Redesigning a minibinder against a bacterial HTH LysR-type domain

The binder covers a surface made of short helices, strand residues and a glycine-rich loop, where arginines and lysines lie beside a tyrosine and a tryptophan. This surface belongs to a bacterial HTH LysR-type domain-containing protein, and the binder is a three-helix minibinder of 70 residues.

Target sequence: MNPHARKIVRIGIPIGDHYAMGPGKADLLEAIAETGSISAAGRALGMSYRRAWLLVDEMNKCFREPLVQARLGGAKGGGAQVTELGMEALKRYRALQAQAWDAVRHALKEYGRLLAPADEFTPRRAEPLD

Starting binder: NSMTPEEALEFAVNDHAQEALEKMEKEGISVDQAVAKIAAELSKEGGLPPGVELEDFKKALREKLEELLA

Predicted complex (target, then binder):
Amino acid sequence: MNPHARKIVRIGIPIGDHYAMGPGKADLLEAIAETGSISAAGRALGMSYRRAWLLVDEMNKCFREPLVQARLGGAKGGGAQVTELGMEALKRYRALQAQAWDAVRHALKEYGRLLAPADEFTPRRAEPLD
Amino acid sequence: NSMTPEEALEFAVNDHAQEALEKMEKEGISVDQAVAKIAAELSKEGGLPPGVELEDFKKALREKLEELLA
């Protein structure tokens, strides 16, 4: 799945009134797997430590087992690691995104005919700026 | 499955310990100076997890760094 498709396919996996998984949580989980810490993952994604930690805490509450746990480290001082369930949750979410993208990409292209040309788009509220 | 404040403190300390060691080496600063810098950055970035006090974090991070340097 190309990186642009990940920005477009934003699916939330509901649990009660919450989203157990979504694009932001999946990106964070992936970044933790790659960096080995919540702090480094948050910096890579441009989010505060508190926000990254709250997303992890919410994911861990939403799943039947934690997705992220402390990694006790020797000389390096530890960090965080993604659990086996966390890796499975990430894998399945990415597969879901890919399936959704494949299912909708043609229809999305046709929908684009309803939009203003990109060079005429004014994303701010240009009306009543003056 | 929710984290206690003590677990959140442990996560936060572990997450920042390597950064602190790197600051000490790169900048030639003391443990106390590295702890102070990380604490200041966290304060600017929206702070620590709920239930984790900044002074508890600083103390625990300092203790972790001294353990790692021993």
């Amino acid at each position: 799945m190309n990186p642009h498709a990940r920005k477009i396919v934003r699916i939330g996996i509901p649990i009660g009134d919450h989203y157990a998984m979504g694009p932001g949580k999946a990106d964070l989980l992936e970044a933790i797997a790659e960096t080995g810490s919540i702090s480094a993952a948050g910096r890579a994604l441009g989010m505060s430590y508190r926000r990254a930690w709250l997303l992890v805490d919410e994911m861990n509450k939403c799943f039947r087992e934690p997705l992220v746990q402390a990694r006790l480290g020797g000389a390096k001082g530890g960090g965080a690691q993604v659990t086996e369930l966390g890796m499975e949750a990430l894998k399945r979410y990415r597969a879901l995104q890919a399936q959704a993208w494949d299912a909708v990409r043609h229809a999305l292209k046709e929908y684009g005919r309803l939009l203003a040309p990109a060079d005429e788009f004014t994303p701010r509220r240009a009306e009543p700026l003056d | 499955n929710s984290m206690t404040p003590e677990e959140a403190l442990e996560f936060a300390v572990n997450d920042h310990a390597q950064e602190a060691l790197e600051k000490m080496e790169k900048e030639g600063i003391s443990v106390d100076q590295a702890v102070a810098k990380i604490a200041a950055e966290l304060s600017k970035e929206g702070g620590l997890p709920p239930g984790v006090e900044l002074e508890d974090f600083k103390k625990a991070l300092r203790e972790k760094l001294e353990e790692l340097l021993a």

Every structure here is predicted, and every verdict on binding is inferred from those predictions, with nothing measured. Each round makes substitutions in the binder and is compared with the parent sequence, meaning the best design so far.

1. Ala8→Tyr is likely, relative to the parent sequence, to be detrimental to binding. Ala8, on the binder's first helix, only grazes target Trp53. The variant cannot be placed reliably on the target, so its contacts are unknown, but a large ring may not fit here. Alanine stays.

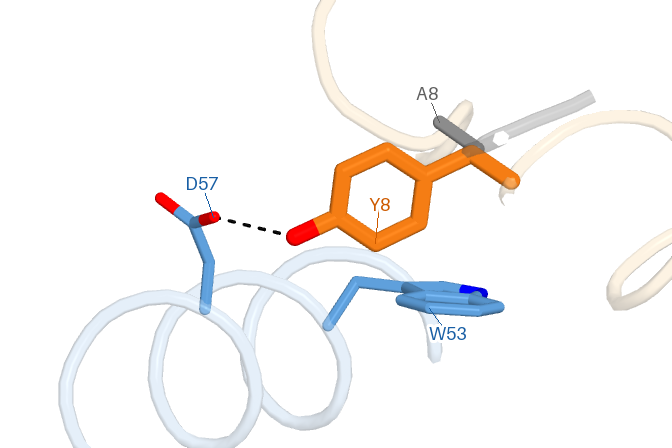
Ala8→Tyr beside target Trp53 and Asp57, with the old side chain gray, the new one orange and target residues blue. Dashes in these pictures mark polar contacts in a single prediction; only those that persist from model to model count as bonds in the text.

2. Scoring Ala12→Met/Asp15→Phe/Leu48→Trp suggests poorer binding. In the parent, first-helix Ala12 rests on target Tyr49, Asp15 hydrogen-bonds to the backbone of target Ile38, and the backbone of loop residue Leu48 bonds to target Arg50. No dependable pose emerges. Phenylalanine cannot replace the aspartate's hydrogen bond, and any of the larger side chains could crowd the interface.

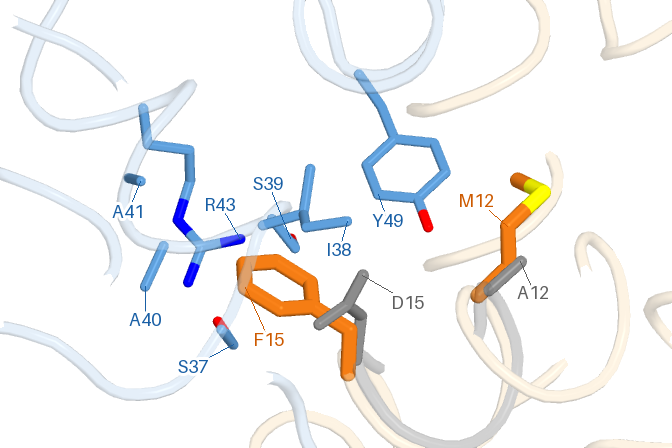
Asp15→Phe and Ala12→Met, laid onto the parent's pose, near target Ser37, Ile38, Ser39 and Tyr49.

3. The binder with Gly46→Asp is expected to bind more avidly than the parent sequence. Gly46, in the loop after the second helix, hardly reaches target Arg50, whereas aspartate makes both a salt bridge and a backbone hydrogen bond with it. Binder Gly47 also gains a backbone bond to that arginine, while binder Glu45 loses one to target Ser48. Pairing opposite charges plausibly explains the gain, and Asp46 is carried forward.

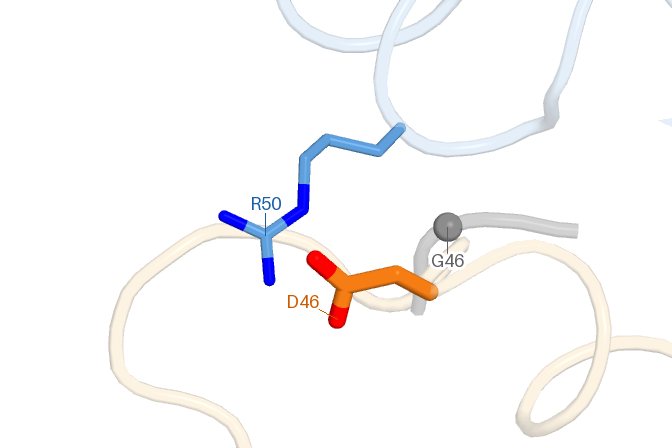
Gly46→Asp beside target Arg50.

4. Asp15→Thr/Glu19→Ile yields a binder predicted to grip the target less firmly. On the parent's first helix, Asp15 bonds to the backbone of target Ile38 and Ser39, and Glu19 forms a salt bridge with target Arg43. The variant's placement is uncertain, but removing both carboxylates probably costs these polar contacts.

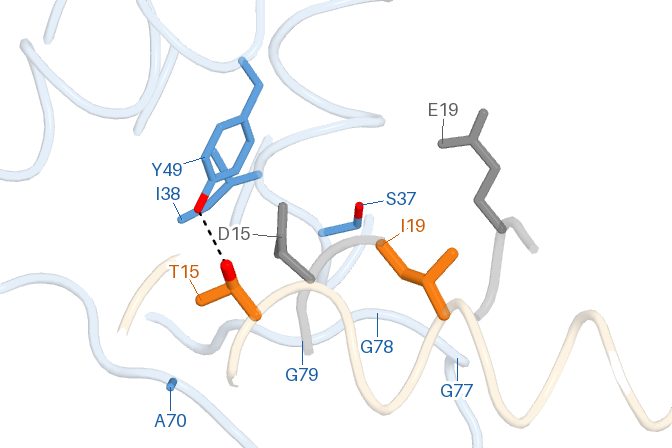
Asp15→Thr/Glu19→Ile with target Ser37, Ile38, Tyr49 and Gly77 to Gly79.

5. After Glu45→Arg/Pro49→Ile/Lys64→Arg, the binder is expected to bind more loosely. Second-helix Glu45 lies against target Ser48, loop residue Pro49 against target Tyr49 and Trp53, and third-helix Lys64 against target Gly77. The new contacts cannot be trusted. A charge reversal near a basic surface could be responsible, as could losing the proline's rigidity.

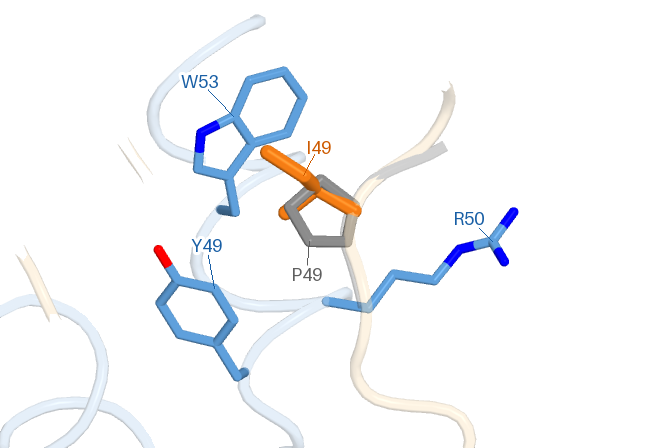
Pro49→Ile beside target Tyr49, Arg50 and Trp53.

6. Applied to this binder, Asn14→Gln/Leu42→Phe/Asp46→Gln is predicted to be strongly detrimental. First-helix Asn14 skims the target's glycine-rich loop, and second-helix Leu42 sits on target Tyr49. The variant finds no convincing pose. Neutral Gln46 cannot keep the salt bridge to target Arg50, a plausible cause, although the other substitutions may contribute.

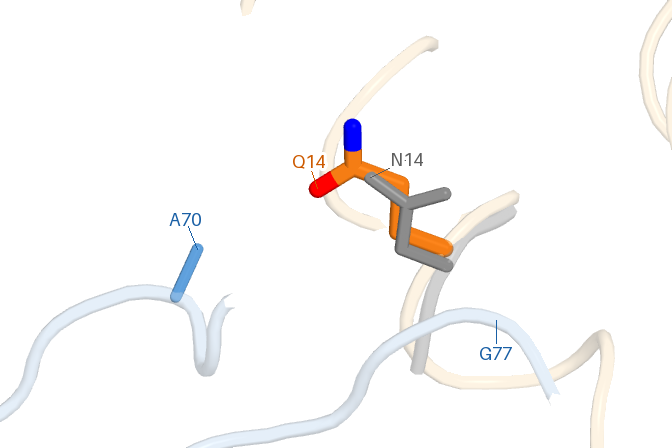
Asn14→Gln near target Ala70 and Gly77.

7. Glu19→Ser/Asp46→Glu is likely detrimental to binding, relative to the parent sequence. The original acids pair with target Arg43 and Arg50, respectively, and the variant has no reliable placement. Serine removes one charge, while glutamate keeps the other on a longer side chain that may fit less well.

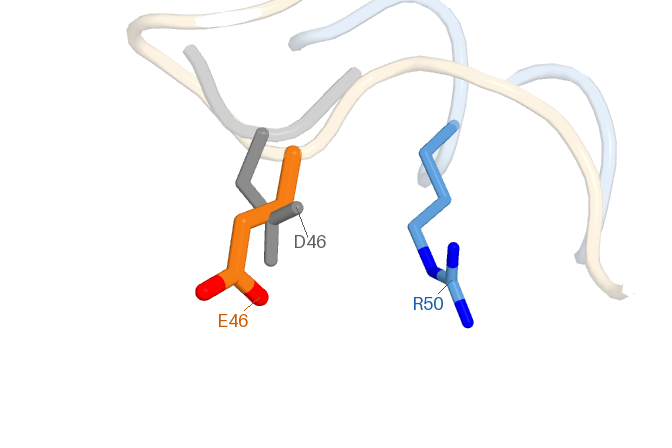
Asp46→Glu beside target Arg50.

8. Scoring Asn14→Ser/Asp46→Trp suggests much poorer binding. Binder Asn14 has only glancing contact with target Gly77 to Gly79, whereas Asp46 holds target Arg50. With no trustworthy new pose, the cause is an inference, but as in round 6 a large drop accompanies the loss of that negative charge.

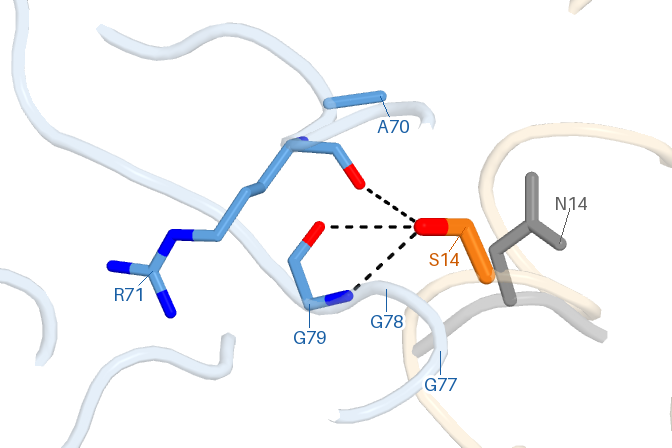
Asn14→Ser near target Ala70, Arg71 and Gly77 to Gly79.

9. The binder with Glu19→Asp should, by prediction, bind about as avidly as the parent sequence. The shorter acid keeps the salt bridge to target Arg43, and both it and binder Asp15 gain hydrogen bonds to target Ser39. Those additions bring no clear benefit, and either acid seems to serve here. The round 3 design remains the parent.

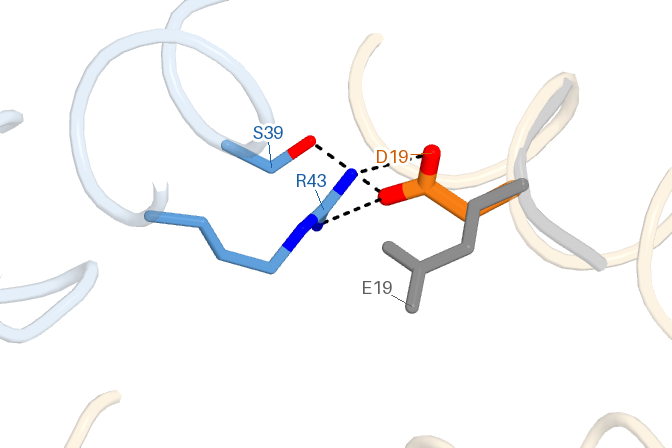
Glu19→Asp beside target Ser39 and Arg43.

10. Leu48→Ala/Pro50→Val yields a binder computed to grip less firmly. In the parent's loop, Leu48 bonds through its backbone to target Arg50, and Pro50 nestles against target Trp53 and Leu54. The variant's contacts are unresolved. Alanine has the same backbone groups as leucine, so altered loop shape or packing is a reasonable guess.

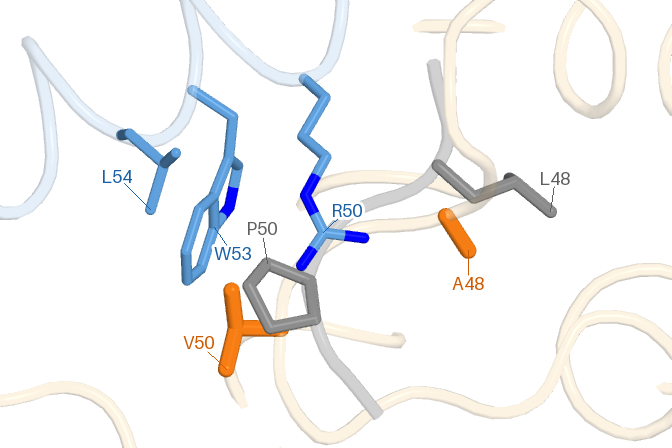
Leu48→Ala/Pro50→Val near target Arg50, Trp53 and Leu54.

11. After Met3→Gln/His16→Tyr/Gln18→Arg, the binder is predicted to bind tighter. Near its N-terminus, residue 3 leaves target Trp53 and just reaches target Lys61. On the first helix, Tyr16 covers target Ser39 and Tyr49 as histidine did, while residue 18 moves from target Lys76 to Gly77, Gly78 and Gly79, despite the like charge of target Arg71 nearby. Binder Asn14 gains a hydrogen bond to target Gly79, and binder Asp15 and Glu19 gain bonds to target Ser39, though some packing is lost elsewhere. A closer fit to the glycine-rich loop may help, but no substitution is isolated. All three are kept.

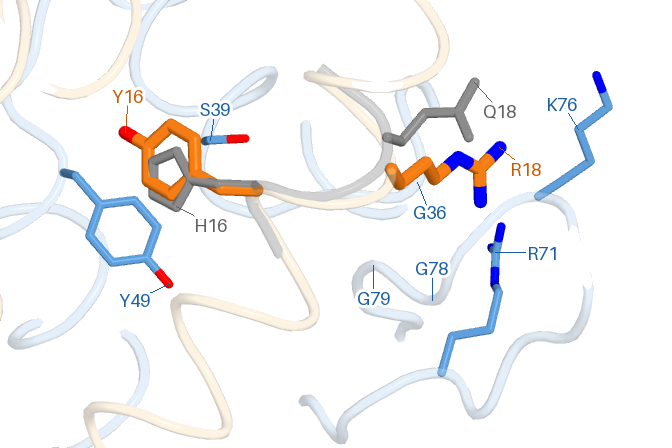
Gln18→Arg and His16→Tyr with target Ser39, Tyr49, Arg71, Lys76, Gly78 and Gly79.

12. Applied to this parent, Asn14→Tyr/Glu41→Asp/Glu45→Asn is predicted to be detrimental. Tyr14 reaches target Leu72 and keeps the backbone bond to target Gly79, but lacks asparagine's side-chain bond there. On the second helix, Asp41 loses the salt bridge to target Arg43, and Asn45 loses the bond to the backbone of target Tyr49. Both may simply be too short, and the contacts gained elsewhere apparently do not compensate.

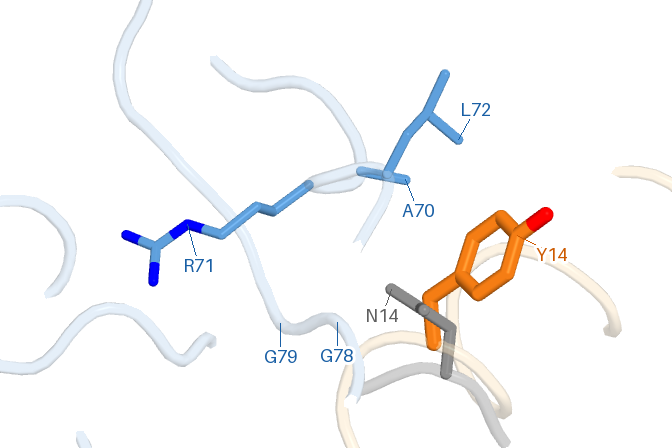
Asn14→Tyr near target Arg71, Leu72, Gly78 and Gly79.

13. Glu19→Asp/Leu21→Tyr is likely, relative to the parent sequence, to benefit binding. Asp19 keeps the salt bridge to target Arg43 but drops a hydrogen bond to target Ser39. On the same helix, Leu21 touched target Lys76, and the broader tyrosine spans target Ala75 as well. Since Glu19→Asp alone was neutral in round 9, the ring is the likelier contributor, although that test used an earlier parent. Both are carried forward.

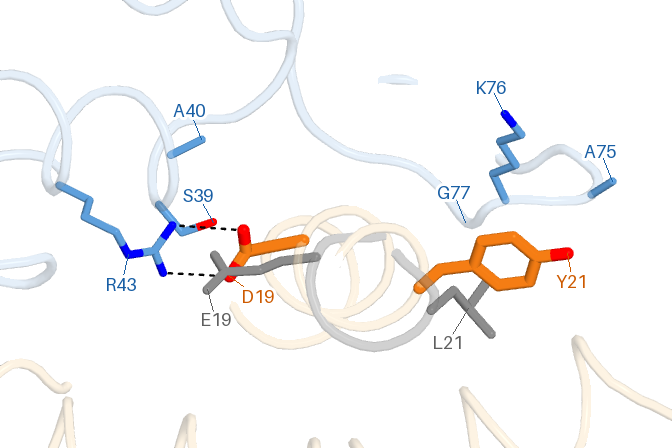
Glu19→Asp/Leu21→Tyr with target Ser39, Arg43, Ala75 and Lys76.

14. Scoring Ser2→Pro/Val35→Ile suggests essentially unchanged binding. Binder Ser2 only brushes target Lys61, whereas Pro2 settles on target Trp53. Binder Gln3 loses its own contact with that ring, so the changes may cancel. Second-helix residue 35 makes no lasting target contact in either form. Neither substitution is kept.

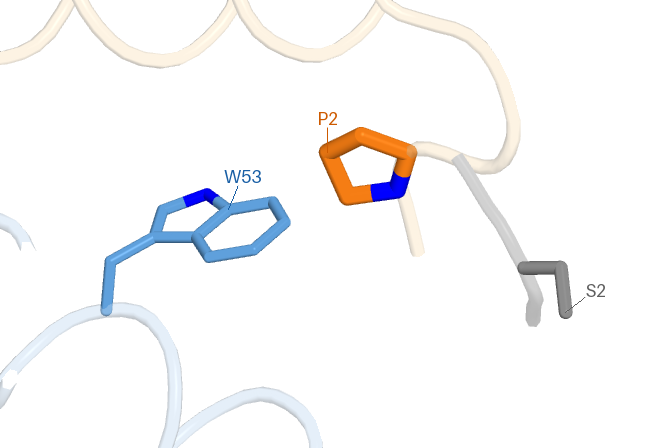
Ser2→Pro beside target Trp53, with the old binder laid onto the new pose.

15. The binder with Phe11→Asn/Pro50→Asp is expected to bind more avidly than the parent sequence. First-helix Phe11 lay against target Ile38, Trp53 and Ala70, while Asn11 merely grazes target Tyr49. Loop residue 50 trades packing on target Trp53 and Leu54 for a second salt bridge to target Arg50, and binder Ser2 gains a hydrogen bond to target Asp57. The new polar contacts may outweigh the lost hydrophobic ones, though the two substitutions cannot be separated. Both join the parent.

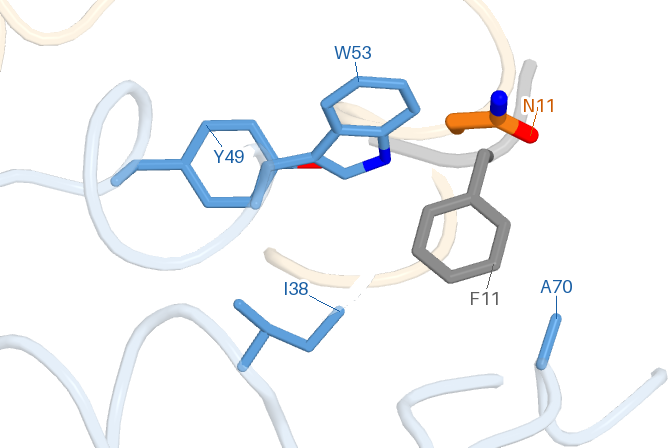
Phe11→Asn near target Ile38, Tyr49, Trp53 and Ala70.

16. Arg18→Asp/Asp46→Phe/Leu48→Ile yields a binder predicted to grip far less firmly. In the parent, Arg18 lies along target Gly36, Arg71, Gly78 and Gly79, while Asp46 and Leu48 engage target Arg50. No credible pose results. Any relief of charge repulsion at position 18 is presumably outweighed by lost packing or the missing Asp46 salt bridge.

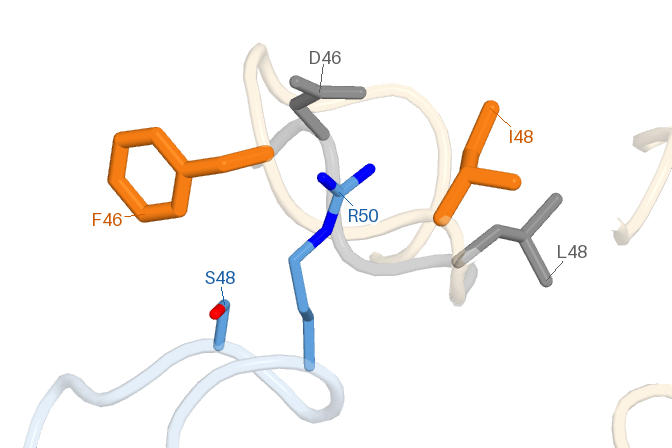
Asp46→Phe and Leu48→Ile, laid onto the parent's pose, beside target Ser48 and Arg50.

17. After Asp15→Trp/Glu22→Gln, the binder is expected to bind much more loosely. First-helix Glu22 scarcely meets target Thr35, but Asp15 is tucked against target Ser37, Ile38 and Tyr49 and bonds to the backbone of Ile38 and Ser39. The variant cannot be positioned with confidence. A small carboxylate suits exposed backbone amides at the start of a helix, and tryptophan probably both breaks those bonds and overfills the site.

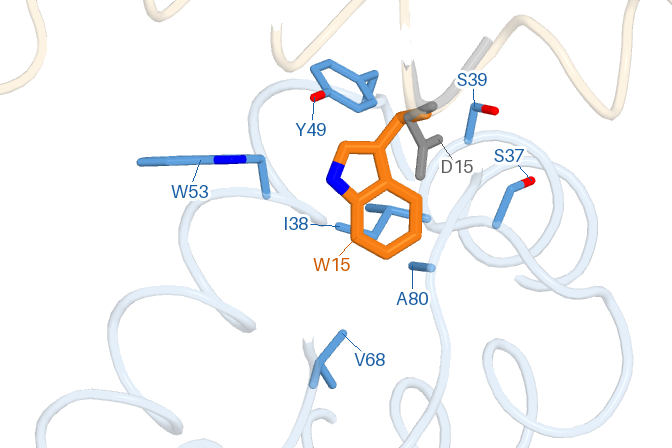
Asp15→Trp, laid onto the parent's pose, among target Ser37, Ile38, Ser39, Tyr49 and Trp53.

18. Applied to this binder, Lys23→Leu/Val31→Met is predicted to be strongly detrimental. First-helix Lys23 sits near the like charge of target Arg43, second-helix Val31 has no persistent target contact, and the variant lacks a dependable pose. The contacts do not explain this result, since removing a repulsion would ordinarily help.

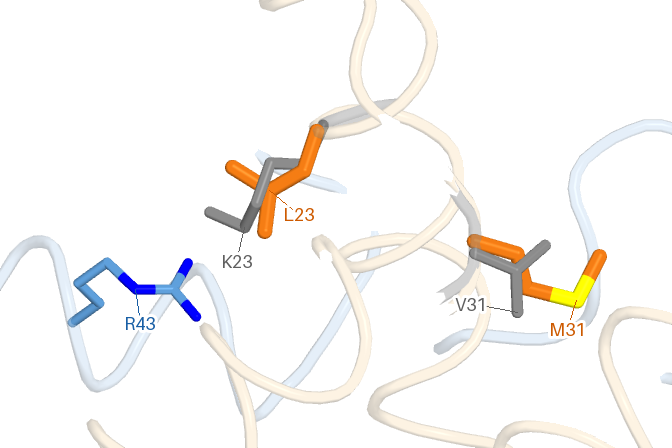
Lys23→Leu/Val31→Met, laid onto the parent's pose, with target Arg43.

19. Asn1→Met is likely detrimental to binding, relative to the parent sequence. Neither residue at the binder's N-terminus touches the target consistently. Binder Asn14 loses a hydrogen bond to the backbone of target Arg71, but the local contacts offer no explanation. Asn1 stays.

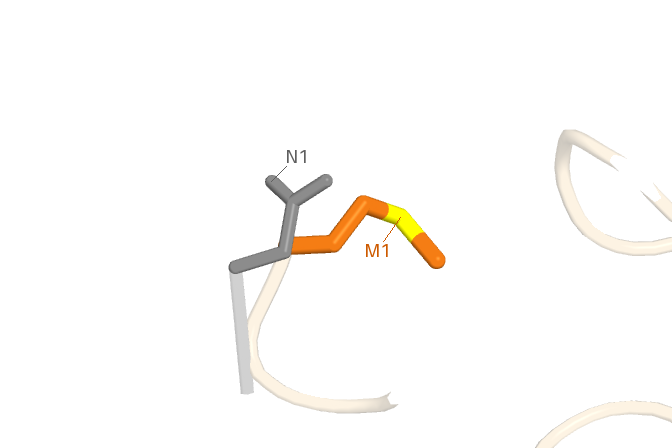
Asn1→Met, with no target residue close enough to be drawn.

The best design is the one from round 15, which is predicted to bind far better than the starting binder. It carries Met3→Gln/Phe11→Asn/His16→Tyr/Gln18→Arg/Glu19→Asp/Leu21→Tyr/Gly46→Asp/Pro50→Asp.

Final binder: NSQTPEEALENAVNDYARDAYEKMEKEGISVDQAVAKIAAELSKEDGLPDGVELEDFKKALREKLEELLA

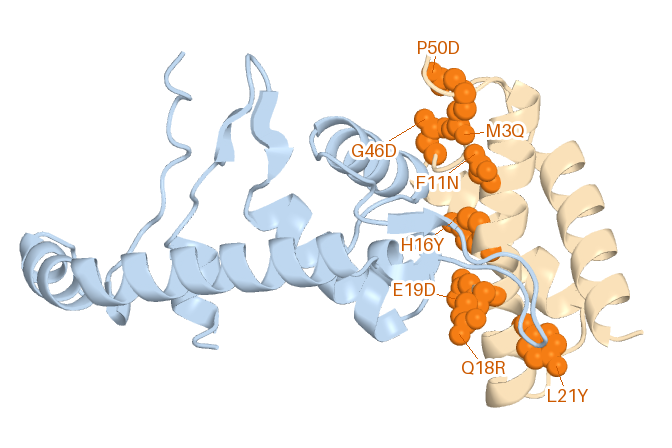
The whole final complex, with the target pale blue, the binder pale orange and side chains that differ from the start as orange spheres.

The predictions favor a binder that meets target Arg43 and Arg50 with acids. Binder Asp46 has the clearest support, pairing with target Arg50 alongside binder Asp50 and the backbone of loop residues 46 to 48. Target Arg43 takes binder Glu41 and either acid at position 19. Binder Asp15 supplies another anchor, on the backbone of target Ile38 and Ser39.

Around these anchors, the favored binder places Ala12, Tyr16 and Pro49 against target Tyr49. It follows the target's glycine-rich loop with a hydrogen-bonding Asn14, a long Arg18 and an aromatic Tyr21, though these preferences come from combined substitutions.

The predictions argue against a bulky ring at binder position 8, against replacing Asp15 and especially against an uncharged residue in place of Asp46. They also counsel care at positions with little or no favorable target contact, where substitutions can still weaken predicted binding.